Target, the YpoC-like domain-containing protein from Fictibacillus: MNHPLFFSKDNKQEEFPFQEDLEGKSSSPEQLQHKFDQWKTERERIRQLFSERKLQEARKPMIDQLSCFIQALYWANKRRVDNLVQWQDTVASLPVKPVNTVERLEMIFNRPAHFTAWIQLNELFSEMEKKVAGYSRFPRQE

Starting minibinder: MSKEILLEMLKEYKEHTESIKGQIKLFEEYGGEDNKDAIDPLKMMIKQNKDSIKKLEKMIKEQ

Predicted starting complex, target first:
Amino acid sequence: MNHPLFFSKDNKQEEFPFQEDLEGKSSSPEQLQHKFDQWKTERERIRQLFSERKLQEARKPMIDQLSCFIQALYWANKRRVDNLVQWQDTVASLPVKPVNTVERLEMIFNRPAHFTAWIQLNELFSEMEKKVAGYSRFPRQE
Amino acid sequence: MSKEILLEMLKEYKEHTESIKGQIKLFEEYGGEDNKDAIDPLKMMIKQNKDSIKKLEKMIKEQ
């Protein structure tokens, strides 16, 4: 059963959150970097909503950025997000991921409009970007 | 698993544990009545991290 946070029937012809994955697009380094850049663009605005106690307004952009992180996580592991039915098992099996990713995602899923979710998501994005970028430090001479 | 990989994992678990402690401190100091529900999962994750750290330290010693 897909996760109700992302597959609500309340959507009114709006874009499905994993549309790029349904269309079969593969992750390129540029597309993956774009997901990290999206968080960098949005994180301060969302943090400000929490500081002003605008929790209802923070919910939608937090869910949007959570879907963005899930895409980055799967794409970095050469996977597409075609469903979230057994996501805990799938994420647990991914070799490139932050520590405690399943537990941290569970916390965010349970309370996306809570400041702990923002903190965890910010750390997950930063940690994931570092893992992805680790291969490009210096050119190698062979 | 190589010793270098185990050391990196150990570092990551330790850094995450310190982040969680900071989050708990923040919510205990400035939070409202809802913070208990947010704090309990964080405390559970600290316990889990302590277990993972112990296992990693043992594996590193046995290298």

All structures and binding effects described here were computed, not measured.

The first candidate changed Q to I at binder position 23, in helix 1, where the glutamine lay against target I119 and hydrogen-bonded to Q120. The predicted effect on binding was neutral, and the starting sequence remained the working design. The variant could not be placed reliably, so whether isoleucine made up for the amide it removed was unclear.

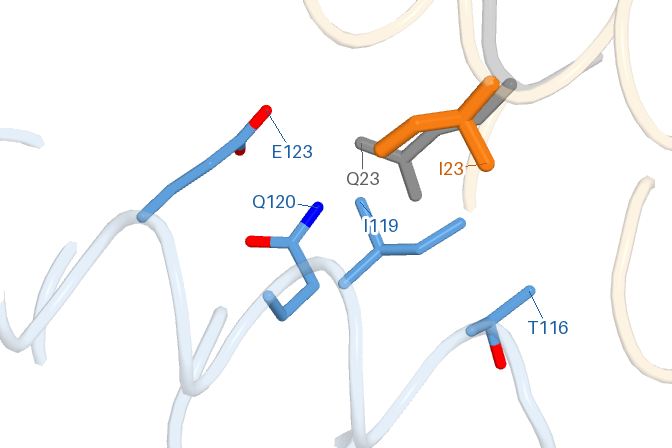
Q to I at position 23, with the old side chain gray, the new one orange, and target T116, I119, Q120 and E123 blue. These views use one predicted model apiece and draw its polar contacts as dashes; a bond that most other predictions lack is treated as absent in the text.

The next mutation was A to V at position 38, in helix 2, where alanine only grazed target H114 and T116. Predicted affinity improved greatly, and this became the working design. Valine sat firmly against both residues, probably filling space that a methyl group had left empty. Binder P41 also gained contact with target M107, while binder Q23 switched its hydrogen bond from target Q120 to T116.

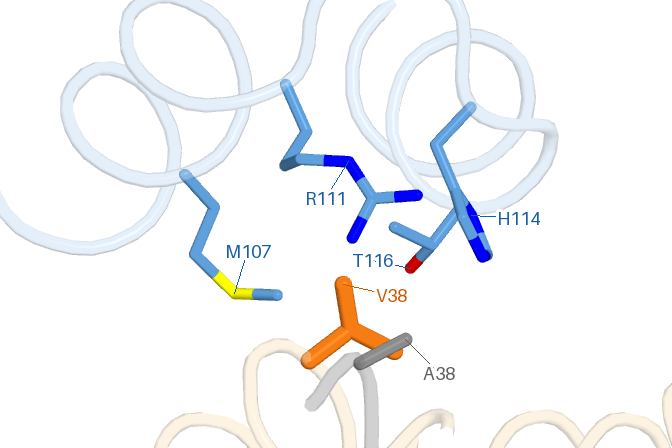
A to V at position 38, beside target M107, R111, H114 and T116.

Helix 1 then received H to R at position 16 and L to M at position 26. The histidine had touched and hydrogen-bonded to target N100 and R104; the leucine had no lasting contact. Together the mutations appeared to favor binding in the model, and both were kept. R16 lay along target V99 and R104 and formed salt bridges with E123 and E127, which plausibly outweighed repulsion from R104. M26 merely brushed target I119, but the contributions were not separated.

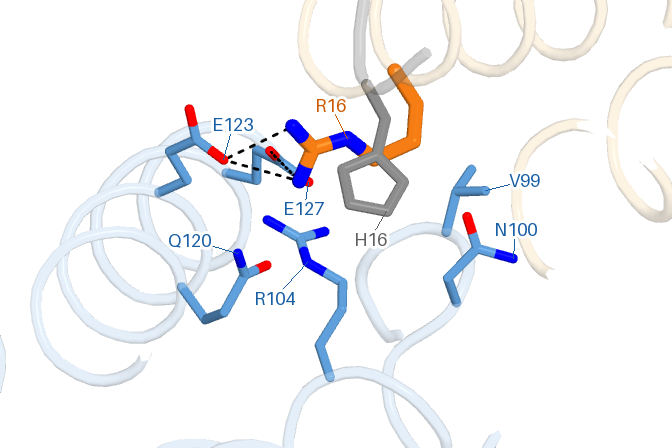
H to R at position 16, among target V99, N100, R104, Q120, E123 and E127.

R to N at position 16 replaced the arginine that reached target E123 and E127. The modelled interaction was weaker than that of the working design, so arginine stayed. Asparagine touched target V99 and hydrogen-bonded to N100, but this short, neutral side chain made no salt bridge, a likely reason for the decline.

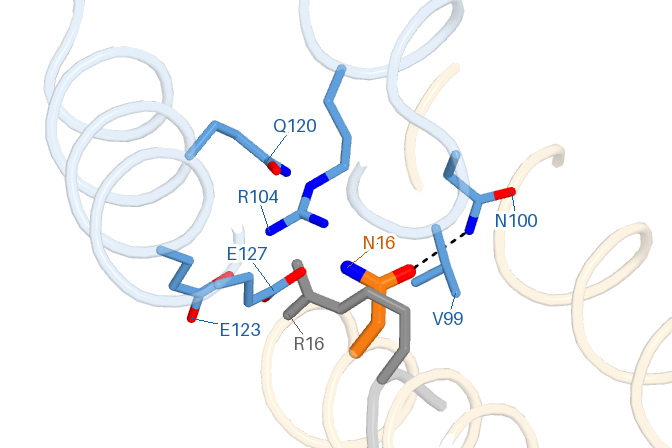
R to N at position 16, with target N100, R104, E123 and E127.

One candidate combined E to D at position 12, F to W at 27, Q to L at 48 and N to F at 49. Binder E12 had paired with target K131, F27 had rested on T116 and I119, Q48 had skimmed E103, and N49 had hydrogen-bonded to N100. The predicted grip was far looser, and the set was dropped. No dependable binding arrangement emerged. Added bulk and lost polar groups were both possible causes, but no single mutation could be blamed.

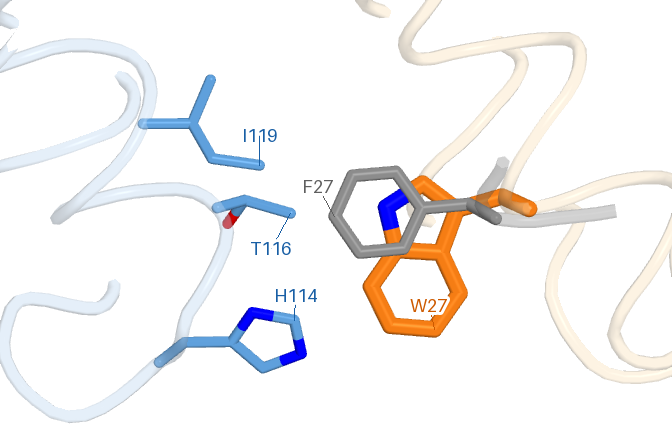
F to W at position 27, overlaid on the earlier design's pose, near target H114, T116 and I119.

Y to F at position 13 was paired with R to W at position 16. The tyrosine had leaned on target V99, as had the arginine, which also bridged to E123 and E127. The computed effect was strongly unfavorable, and neither was kept. The binder's placement was uncertain. A large neutral ring may have been a poor fit among those charges, though the missing tyrosine hydroxyl could also have mattered.

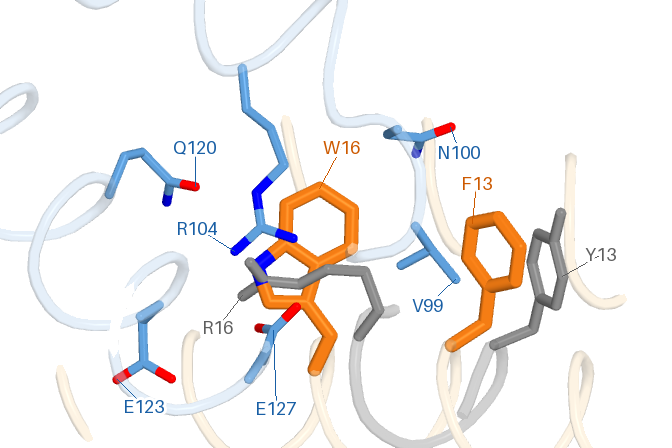
R to W at position 16 and Y to F at position 13, with target V99, R104, E123 and E127.

R to Y at position 16 again exchanged the side chain lying beside target R104 and paired with E123 and E127. Predicted affinity was severely compromised, and the working design stood. Tyrosine contacted target V99, N100 and R104 and hydrogen-bonded to R104 and Q120. These contacts evidently could not replace the salt bridges, suggesting that charge mattered more here than surface coverage.

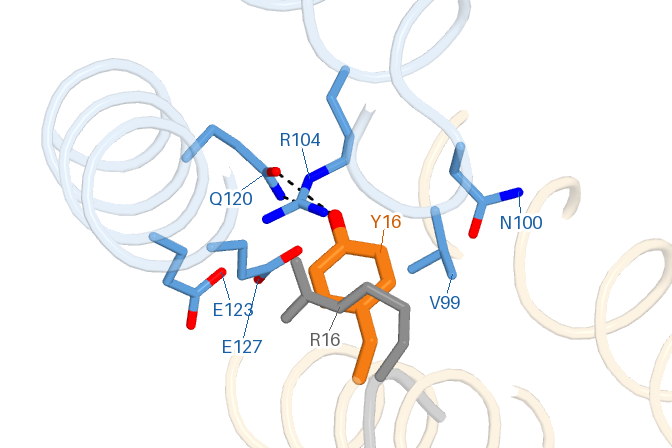
R to Y at position 16, among target V99, N100, R104, Q120, E123 and E127.

E to Q at position 12 altered the helix 1 glutamate that formed a salt bridge with target K131. Taken on its own, the mutation appeared to disfavor binding in the prediction and was set aside. Glutamine still hydrogen-bonded to K131. Since the side chains are nearly the same shape, the missing negative charge was the likely cause.

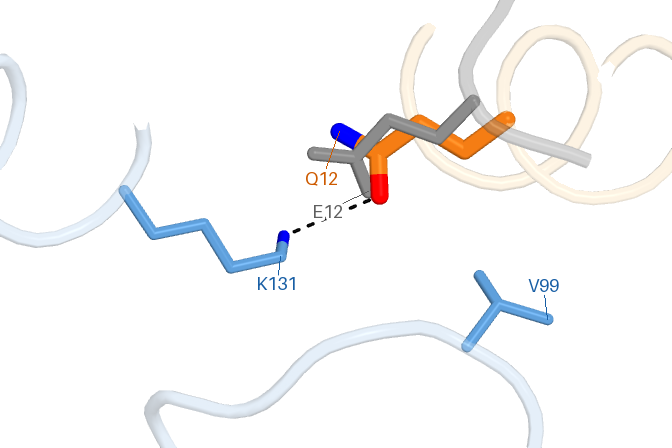
E to Q at position 12, beside target V99 and K131.

D to H at position 37, in helix 2, replaced an aspartate paired with target R111. The computed interaction roughly matched that of the working design, which kept its aspartate. Histidine lay against R111 and hydrogen-bonded to it, perhaps making up through ring contact what it gave away in charge.

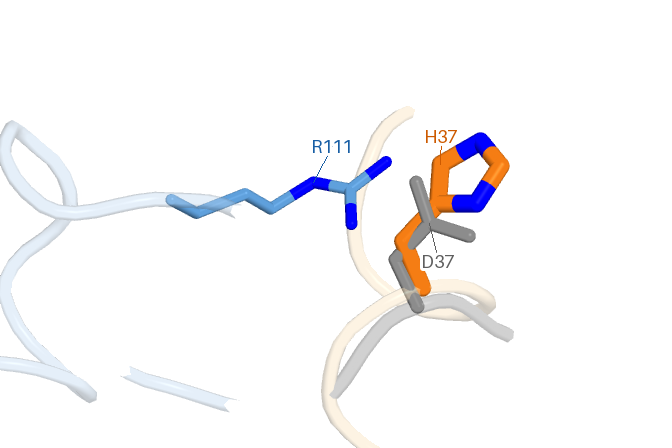
D to H at position 37, beside target R111.

R to K at position 16 came with V to L at position 38. The arginine had bridged to target E123 and E127, and the valine had sat against T116. The expected grip was about the same as before, so neither was adopted. Lysine reproduced arginine's contacts, and leucine touched target H114 and T116, although binder S19 lost its hydrogen bond to target E123 and binder Q23 its contact with I119. Preserving charge at one site and hydrophobicity at the other probably explained the tolerance.

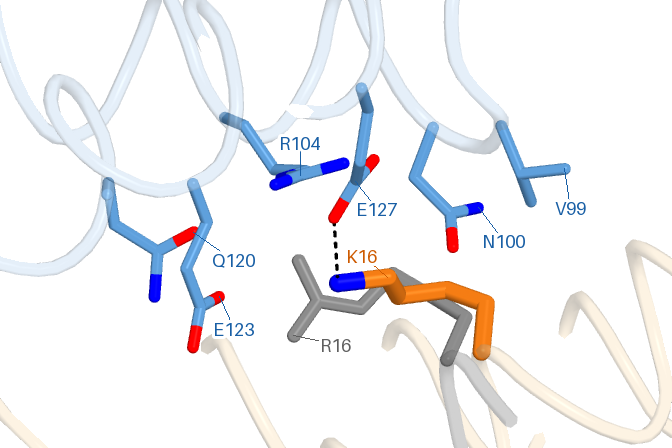
R to K at position 16, with target V99, R104, E123 and E127.

Another candidate carried E to D at position 12 and F to Y at position 27, whose original side chains met target K131 and the T116/I119 patch, respectively. The predicted effect was unfavorable, and both were discarded. Aspartate retained the salt bridge, but tyrosine only skimmed the patch, and binder Q23 lost contact with target I119. Either looser packing or the acid's shorter reach could have been responsible.

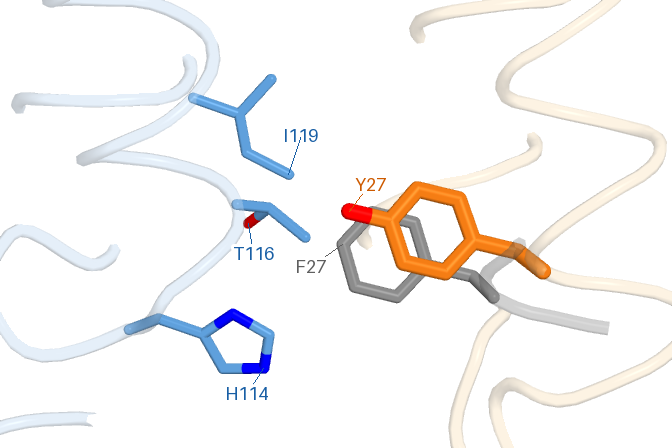
F to Y at position 27, near target H114, T116 and I119.

Q to Y at position 23 replaced a glutamine that now lay against target I119 and hydrogen-bonded to Q120 and E123. Modelled affinity fell sharply, and glutamine stayed. The variant had no trustworthy placement. Because the smaller isoleucine had scarcely changed the prediction in the starting design, the ring's bulk was a more plausible cause than loss of the amide alone.

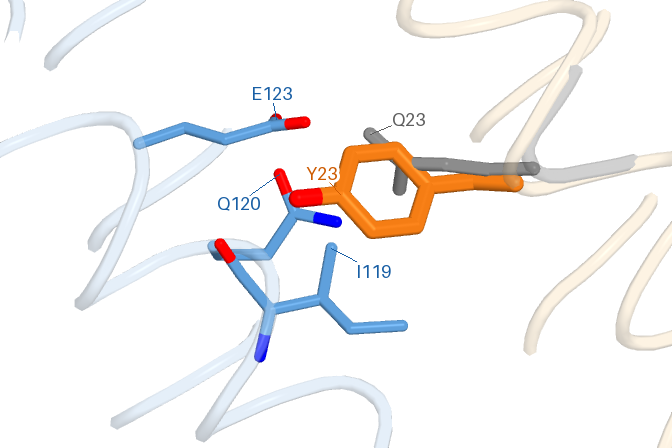
Q to Y at position 23, overlaid on the earlier design's pose, with target I119, Q120 and E123.

R to E at position 16, F to T at 27, P to W at 41 and E to A at 62 were made together. Binder R16 had bridged to target E123 and E127 while close to the like-charged R104, F27 had rested on T116 and I119, P41 had touched M107, and E62 had no stable contact. As a set they appeared to favor binding in the model, and all entered the working design.

E16 formed a salt bridge with target R104, turning a repulsion into an attraction. W41 spread across target R104, M107 and Q120, while T27 only grazed H114 and T116, and A62 stayed clear. Binder M26 gained contact with target F115, and V38 with M107 and R111, though binder L42 lost M107. The new charge pair and broad tryptophan surface were plausible contributors, but this candidate isolated neither.

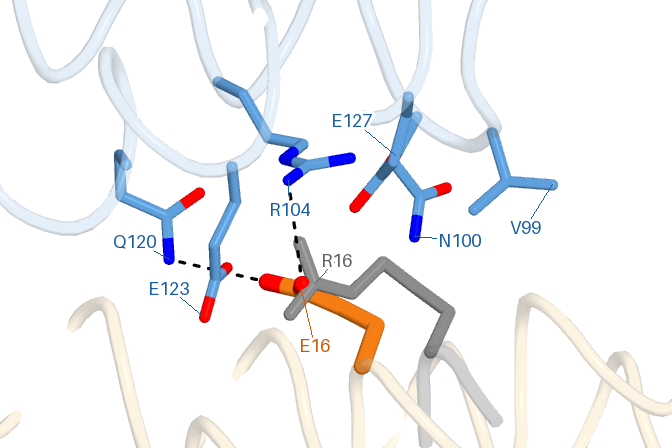
R to E at position 16, with target R104, E123 and E127.

E to K at position 16 reversed the charge facing target R104. The predicted interaction was weaker than that of the working design, and glutamate was retained. Lysine formed salt bridges with target E123 and E127 but put a positive charge beside R104. With W41 also against that arginine, pairing with it seemed preferable to reaching for the acids.

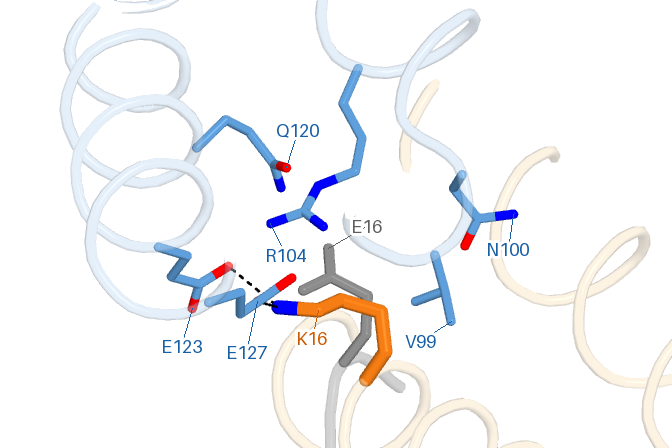
E to K at position 16, with target R104, E123 and E127.

In helix 2, N to D at position 35 accompanied Q to K at position 48. The original amides had hydrogen-bonded to target H114 and E103, respectively. The computed grip was essentially unchanged, and so was the working design. Aspartate kept the bond to H114, and lysine lay against E103 in a salt bridge. The added charges may have gained little because charged groups are costly to pull away from water.

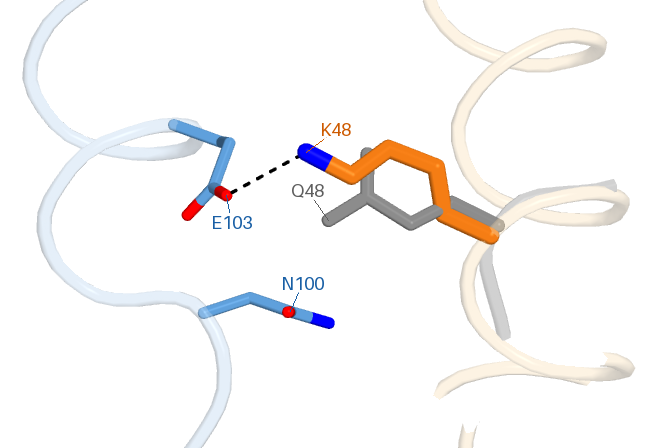
Q to K at position 48, beside target N100 and E103.

A further candidate combined M to L at position 1, E to A at 12, I to M at 20 and L to E at 42. Binder M1 had no regular contact, E12 had touched target V99 and paired with K131, I20 had brushed Q120, and L42 had rested on T116. The predicted effect was strongly unfavorable, and none was kept. The complex could not be modelled with confidence. Removing the K131 salt bridge and putting an acid at a packing position were likely liabilities, though their shares were unknown.

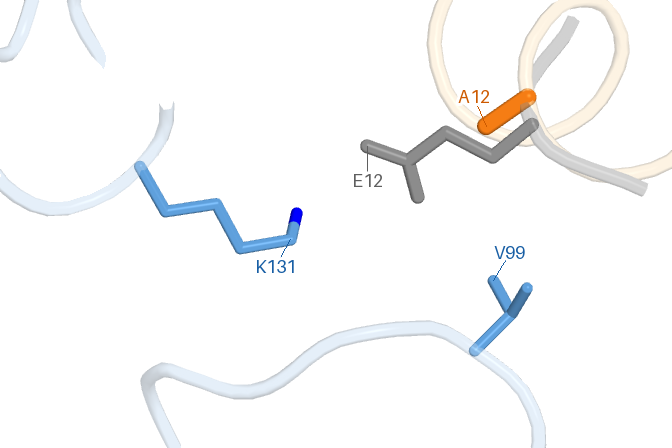
E to A at position 12, overlaid on the earlier design's pose, near target V99 and K131.

Y to K at position 30 was combined with D to T at position 37. The tyrosine, in helix 1, had lain against target R53 with hydrogen bonds that included a backbone one, and the aspartate had paired with R111. Predicted affinity was severely compromised, and the working design was retained. No reliable arrangement was found. Lysine may have repelled R53, and threonine may have offered R111 neither aspartate's charge nor histidine's ring, but the effects were not separated.

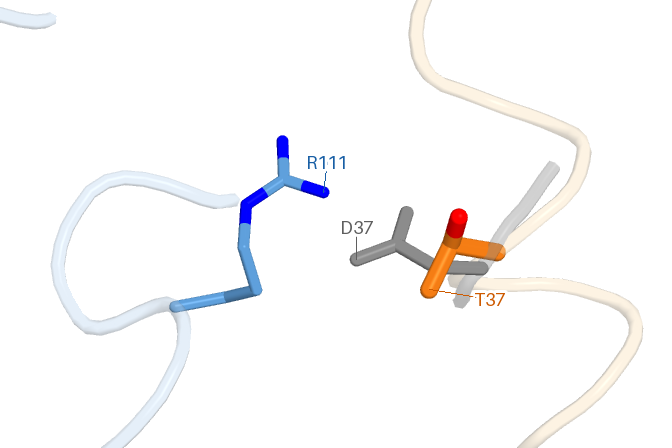
D to T at position 37, overlaid on the earlier design's pose, beside target R111.

The best design overall carried H to E at position 16, L to M at 26, F to T at 27, A to V at 38, P to W at 41 and E to A at 62. It was predicted to bind far better than the start, with a confidently modelled interface.

Final minibinder: MSKEILLEMLKEYKEETESIKGQIKMTEEYGGEDNKDVIDWLKMMIKQNKDSIKKLEKMIKAQ

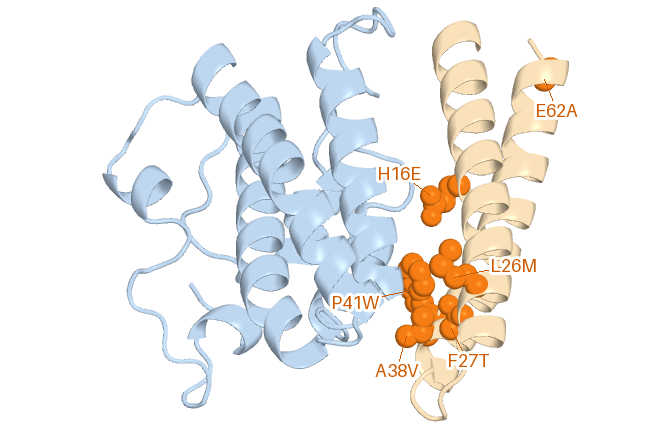
The final complex, with the target pale blue, the binder pale orange and side chains that differ from the start as orange spheres.

The predictions favored a binder with a hydrophobic center on helix 2. The clearest gain came from valine at binder position 38, which ended up against target M107, R111, H114 and T116; leucine seemed tolerated there. Around it, the best design placed W41 over target R104, M107 and Q120, L42 on T116, and M26 on F115 and I119, although these were not tested singly.

Around that center, the predictions favored partners for the target's basic residues: glutamate at binder position 12 for K131, glutamate at 16 for R104, and aspartate or histidine at 37 for R111. Binder Y30 against target R53, Q23 at I119 and Q120, and N49 at N100 were also retained. The models argued against a neutral residue at 12, asparagine or aromatic rings in place of a charge at 16, lysine at 16 once W41 was present, and tyrosine at 23. Less certainly, because they came with other mutations, larger rings at 27, lysine at 30 and an acid at 42 were also disfavored.